Our target is a translation elongation factor-like protein from Velamenicoccus archaeovorus, or possibly one domain of it. The site is a surface of strands and adjoining loops, where hydrophobic side chains lie among histidines and acidic residues.

Here is the target sequence: MAEKEIGVISHYFGKVSVGIIALNDTLKAGETIHIKGAHDDFMQKVESMQIEHADVKEAKKGDAVGIKVAHPVHEHDKVYKIIA

The binder is a nanobody, and it starts as: QVKLQESGGGLVQPGESLTLSCAVSVRLSSRFSLGWYRQAPGKQREMVASISGSGKTYYLDSVKGRFTVSRDNTKNTVKLQMNSLKPEDTAIYYCNALDVYGNTWKQYWGQGTQVTVSS

Modelled complex:
């Protein structure tokens, strides 16, 4: 399974289970990501994304995008996008 | 609200060093993640380095070992030390702050400072 690094986790809101990704590549709703760090290793689909509380379908390099995460994440966990 | 002002850019020869500085208009605290992005002509903006509120750092692979990001919360500044500069480092460098509070996050960007490494 091929993966491309697209960013890092910059913050985790534990009470609402939202991870903030500082992107260094594009991410679209419906894509599958792999979040991996010292204590975290899981894959999930991106169901929805937010930038400053507005829903977006696509986020680009330089965006800080919020997504609901299936498991807790930590700062600087790497985020990969699954390639086809 | 949050204003970021970069300085320290310029024209240098390959192998030389530059220090970029970014003044932040508000008191820095652990709720801010700070970083540097760059955009070369005809390319998309890319993250070069970041430093979290806890002091953890991230570097783009192509600059790792050459660039160092640091922050000084008492002076409200973030710096990027750039050593062993190469022509491919030529870009506009932007300071970025991610302010996190409550269940809210917001990015702020500086105006950019040009770094040109002659070929």
């Amino acid at each position: 399974m091929a993966e491309k690094e697209i960013g890092v986790i910059s913050h985790y809101f534990g009470k609402v289970s939202v991870g903030i990704i500082a992107l260094n590549d594009t991410l679209k709703a419906g894509e599958t990501i792999h979040i991996k760090g010292a204590h975290d290793d899981f894959m999930q689909k991106v169901e929805s994304m937010q930038i400053e509380h507005a829903d977006v379908k696509e986020a680009k390099k330089g965006d800080a995008v919020g997504i609901k995460v299936a498991h807790p994440v930590h700062e600087h966990d790497k985020v990969y996008k699954i390639i086809a | 609200q949050v204003k970021l002002q970069e300085s320290g850019g310029g024209l240098v020869q390959p192998g030389e060093s530059l220090t970029l500085s970014c003044a932040v208009s508000v008191r820095l605290s652990s709720r801010f993640s700070l970083g540097w992005y760059r955009q070369a002509p005809g390319k998309q903006r890319e993250m070069v380095a970041s430093i979290s509120g806890s002091g953890k750092t991230y570097y783009l692979d192509s600059v790792k070992g050459r660039f160092t990001v640091s922050r000084d919360n008492t002076k409200n500044t973030v710096k990027l030390q750039m050593n062993s500069l190469k022509p491919e480092d030529t870009a506009i460098y932007y300071c970025n702050a991610l302010d996190v509070y409550g269940n809210t996050w917001k990015q702020y960007w500086g105006q950019g400072t040009q770094v040109t490494v002659s070929s």

Every structure here is computed, and every effect on binding is judged from those models rather than measured. Numbering runs sequentially along each chain, with no antibody scheme.

We begin in the binder's CDR2 with Y58A, which is predicted to disfavor complex formation. The tyrosine rests against target V8, and with alanine there is no reliable binding pose. A methyl group is presumably too small to stand in for the ring.

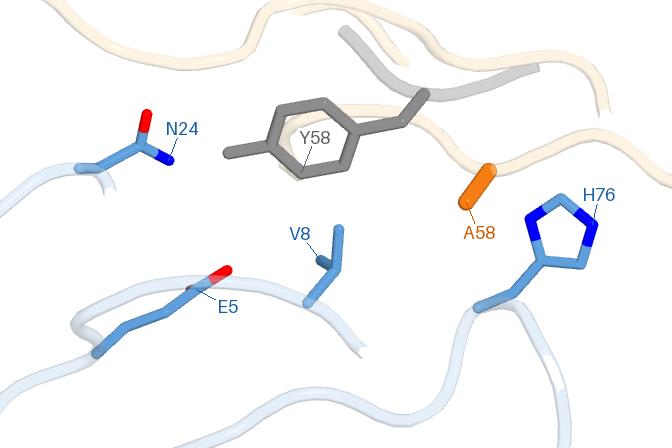
Y58A near target E5, V8, N24 and H76, with the old side chain gray, the new one orange and target residues blue. Only one of the repeated predictions is pictured each time, with dashes for its possible hydrogen bonds; some don't hold up in repeat predictions, and the text doesn't count them.

With N103D in CDR3, the modelled binder appears to roughly match the starting design. Asparagine only grazes target F13, V16 and H53, and aspartate still grazes F13 and H53, though binder W109 loses contact with target G62. So loose a position seems able to tolerate a charge. We keep the asparagine.

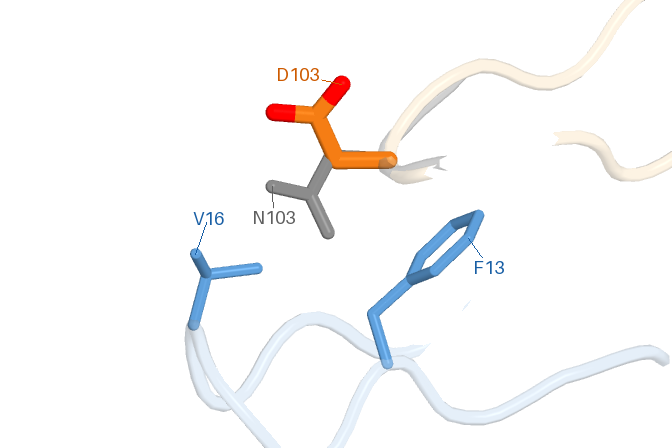
N103D beside target F13 and V16.

Carrying Y58R, the nanobody is predicted to bind more weakly than the starting design. Where tyrosine lay on target V8, arginine yields no convincing complex. A flexible, charged side chain may be a poor partner for that valine.

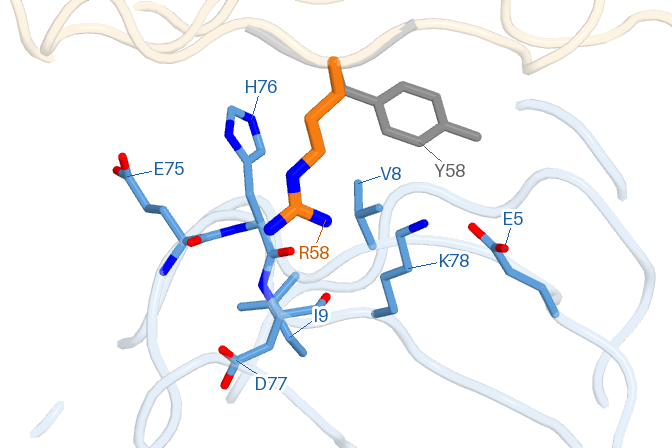
Y58R laid onto the earlier design's pose, near target residues including V8, E75 and H76.

Q107D, in CDR3, likely works against complex formation. Glutamine hydrogen-bonds to the backbone of target G62 and A64 and packs against D63 and A64, while the aspartate design finds no dependable pose. Aspartate is shorter, lacks the amide donor and brings negative charge toward target D63, any of which could matter.

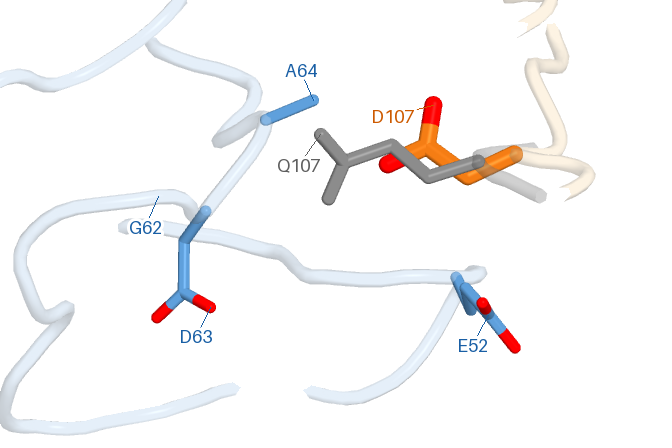
Q107D with target E52, G62, D63 and A64.

With S33R in CDR1, the binder is predicted to outbind the starting design. Serine hardly reaches target S10. Arginine hydrogen-bonds to that residue's backbone, packs against and hydrogen-bonds to target H11, and forms a salt bridge with target E75. Its length and positive charge seem to suit this polar patch, and we carry R33 forward.

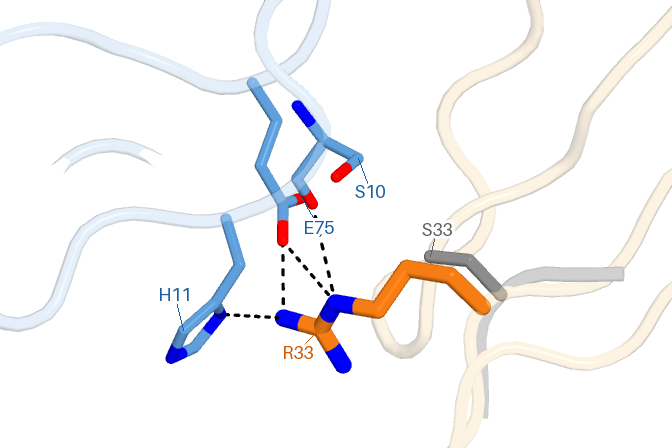
S33R with target S10, H11 and E75.

Carrying N103S, the nanobody is expected to be a weaker binder than the best design so far. With R33 present, binder N103 lies against target V16 and makes a backbone hydrogen bond to target H53, whereas serine merely brushes target F13 and V16. Binder R33 also trades target H11 for contacts with S10 and H76, and binder K106 loses its packing against target E52. The smaller residue may support the loop less well.

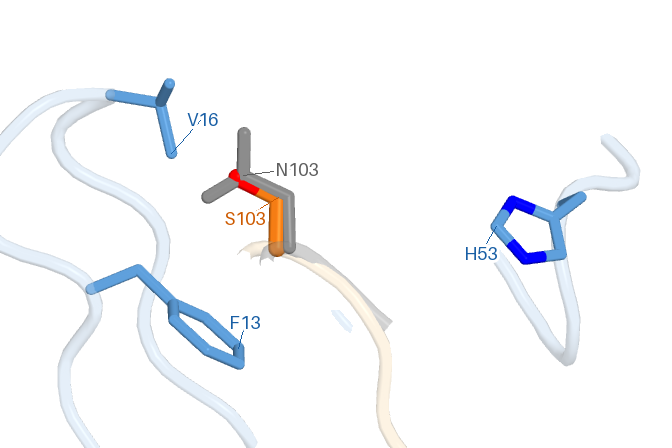
N103S beside target F13, V16 and H53.

V100P, also in CDR3, is predicted to strongly disfavor the complex. Valine sits against the rings of target H11 and F13, and proline leaves no credible pose. Because proline restricts the backbone and removes its amide hydrogen, it may distort the loop.

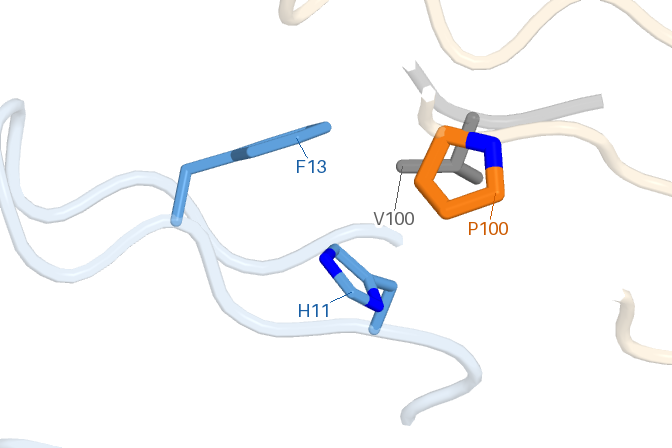
V100P beside target H11 and F13.

With V100T in place, the modelled binder appears to underperform the best design so far. Threonine has nearly valine's shape and keeps the contacts with target H11 and F13, so its polar hydroxyl is a plausible cause. The neighbors adjust too: despite some new packing elsewhere, binder R33 lets go of target H11, and binder M47 of target V8.

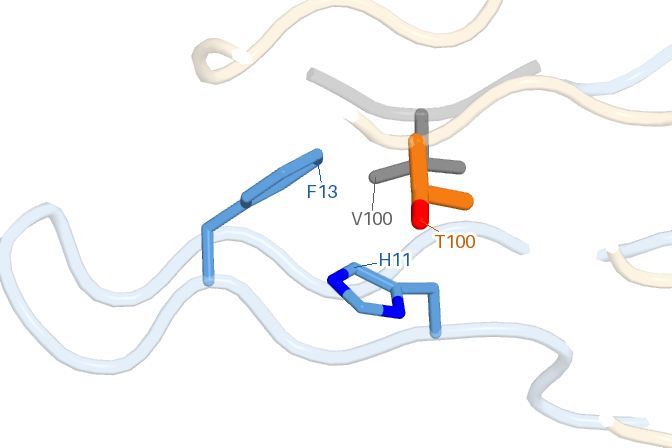
V100T beside target H11 and F13.

Carrying R33G, the nanobody has weaker predicted binding than the best design so far. Arginine's links to target S10, H11 and E75 disappear, and glycine makes no lasting contact. Binder T57 gains a backbone hydrogen bond to target H76, but binder S50 and Y58 lose their hold on it. This supports the idea that arginine's reach matters.

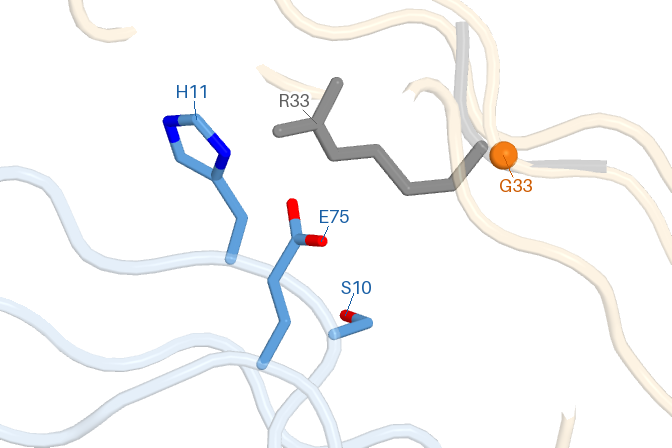
R33G with target S10, H11 and E75.

V100R likely hinders complex formation severely. Valine's fit against target H11 and F13 gives way to a model with no trustworthy pose. That spot probably has little room for a long, charged side chain.

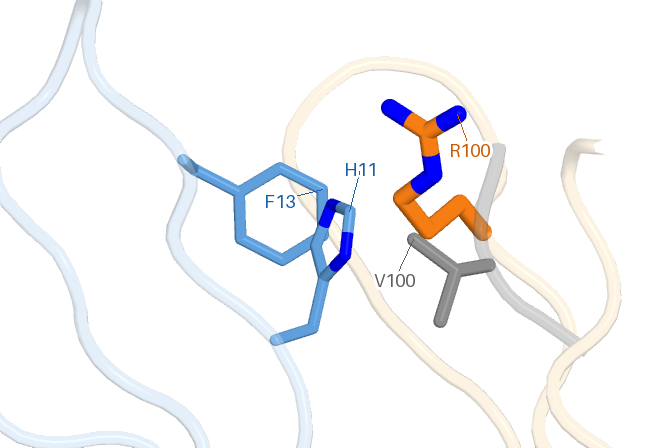
V100R beside target H11 and F13.

With Y58R in place, this time alongside R33, the binder is predicted to fall short of the best design so far. Here tyrosine hydrogen-bonds to target E5 and packs against V8 and H76. Arginine instead lies against target E75 and H76, and the pose shifts. The framework picks up new contacts, but binder R33 loses its bond to the target S10 backbone and its salt bridge with E75. The two arginines may be competing for one acidic patch.

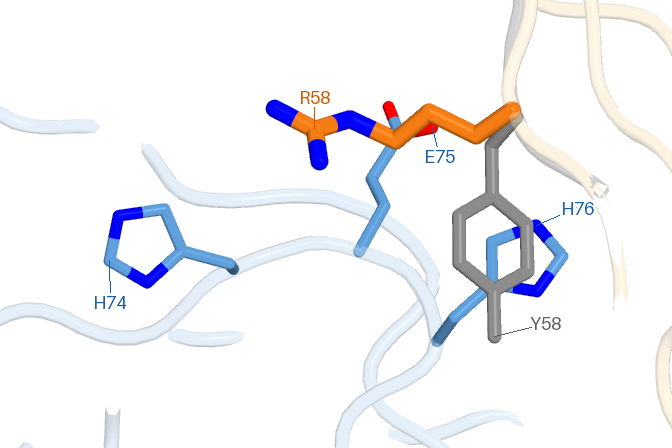
Y58R with the old binder laid onto the new pose, near target H74, E75 and H76.

Carrying W105M in CDR3, the nanobody is expected to bind far more weakly than the best design so far. Tryptophan nestles among target F13, I20, Q50, A64 and G66 and hydrogen-bonds to the A64 backbone. Methionine gives no reliable pose. It is hydrophobic too, which suggests that the broad ring, its NH donor or both are needed.

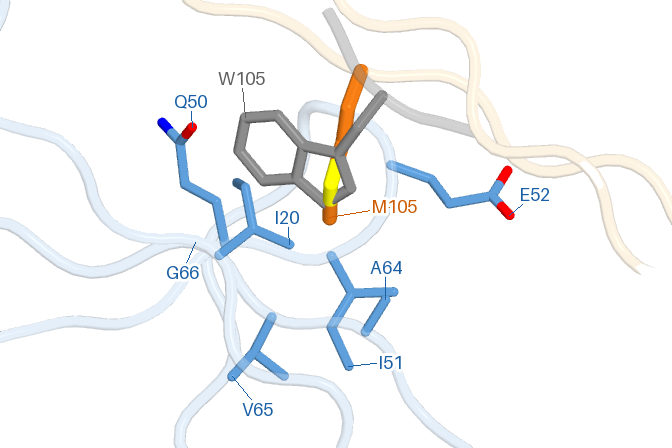
W105M among target residues including I20, Q50, A64 and G66.

K106W, next along the loop, is predicted to heavily disfavor complex formation. Lysine lies along target E52 and forms a salt bridge with it, while tryptophan leaves the pose uncertain. The lost charge, the added bulk or both could be responsible.

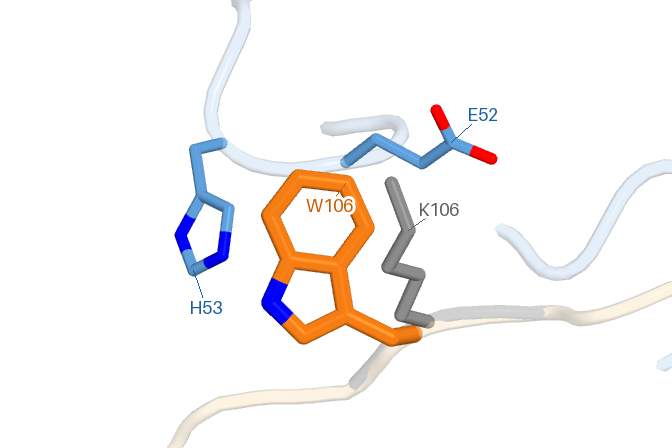
K106W beside target E52 and H53.

With Y58W in place, the modelled binder appears to outbind the best design so far. Tryptophan gives up tyrosine's hydrogen bond to target E5 but keeps the packing against V8 and H76, which its larger ring may cover better. Elsewhere, binder R33 gains packing against target S10 and binder K56 a backbone hydrogen bond to target H76, while binder M47 leaves V8. We carry W58 forward with R33.

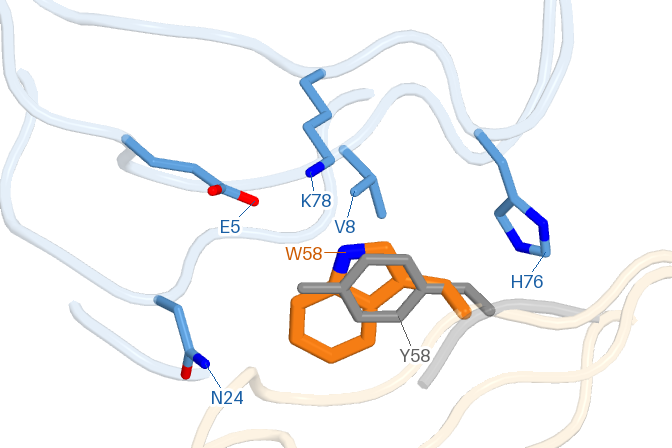
Y58W near target E5, V8, N24, H76 and K78.

Carrying S50L in CDR2, the nanobody is predicted to be a stronger binder than the best design so far. Serine's hydrogen bond to target H76 goes, and leucine only skims target V8, A22 and H76. The contacts just gained by binder R33 and K56 go too. Leucine may suit the nonpolar neighbors, but the contacts don't really explain the gain. L50 joins R33 and W58.

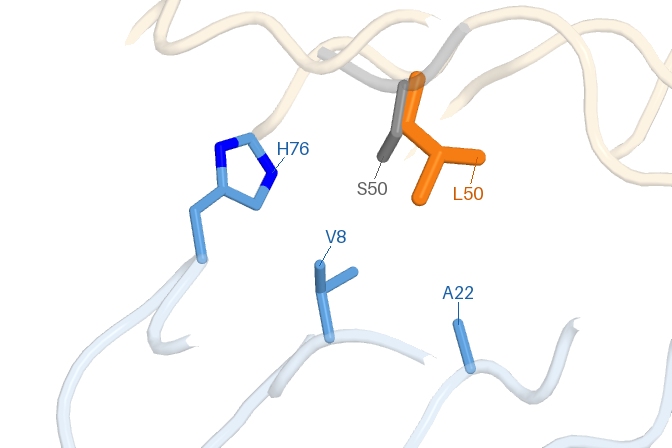
S50L beside target V8, A22 and H76.

K56G, also in CDR2, likely leaves complex formation about the same. Lysine makes only glancing contact with target E75 and H76, and glycine with H76 alone. Although binder V100 loses its packing against target F13, the lysine side chain seems to contribute little. We stay with K56.

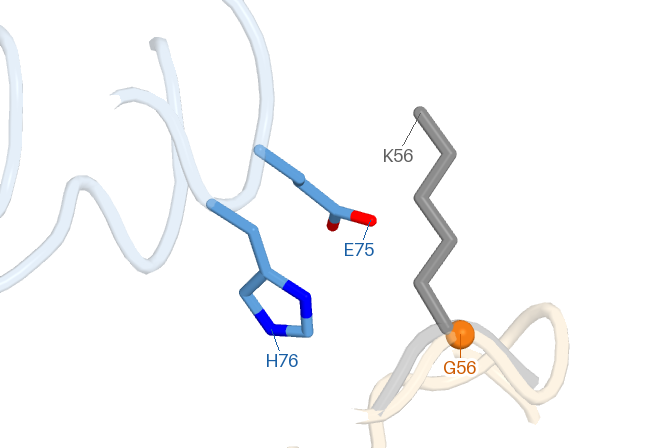
K56G beside target E75 and H76.

With W105E in place, the binder is predicted to fall far behind the best design so far. Tryptophan's broad packing and its bond to the target A64 backbone give way to no convincing pose. Glutamate probably fares badly because it lacks the ring and brings a charge to a largely nonpolar patch.

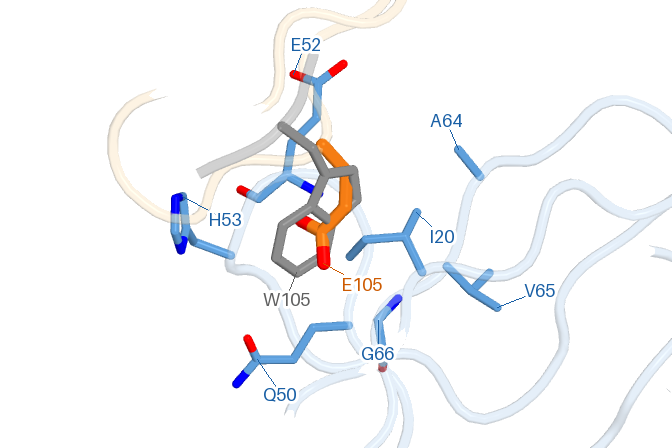
W105E among target residues including I20, Q50, E52 and A64.

The best design overall therefore carries S33R, S50L and Y58W. Its predicted binding is far better than at the start, though the modelled interface earns only moderate confidence.

Here is its sequence: QVKLQESGGGLVQPGESLTLSCAVSVRLSSRFRLGWYRQAPGKQREMVALISGSGKTWYLDSVKGRFTVSRDNTKNTVKLQMNSLKPEDTAIYYCNALDVYGNTWKQYWGQGTQVTVSS

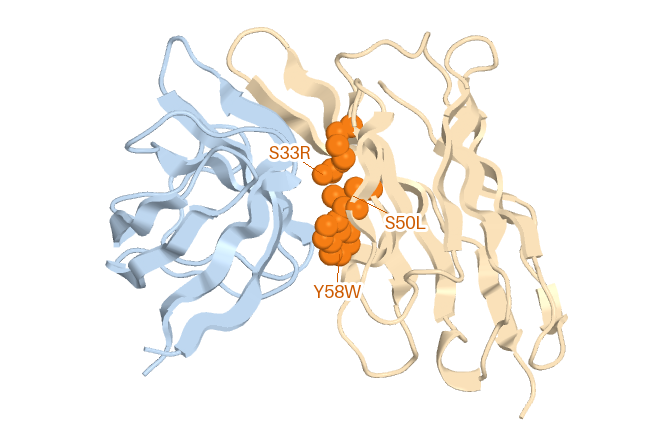
The whole final complex, with the target pale blue, the binder pale orange and the side chains from S33R, S50L and Y58W as orange spheres.

So what does this target want from a binder? In CDR3, the predictions favor tryptophan at 105 for the patch around target F13, I20 and A64, and a compact, nonpolar valine at 100 against target H11 and F13. They favor lysine at 106 opposite target E52, and glutamine at 107 to bond with the target backbone.

Outside that loop, they favor arginine at 33, which reaches the polar patch around target S10, H11 and E75, although only a hydrogen bond to S10 shows in the final model. They also prefer a large aromatic ring at 58 over target V8 and, for less clear reasons, leucine at 50.

The models tolerate glycine at binder position 56 and, at least in the starting design, aspartate at 103. They argue against glycine at 33, serine at 103 and aspartate at 107, against proline, polarity or charge at 100, and against trading the lysine at 106 for a bulky neutral residue or giving up the rings at 58 and 105.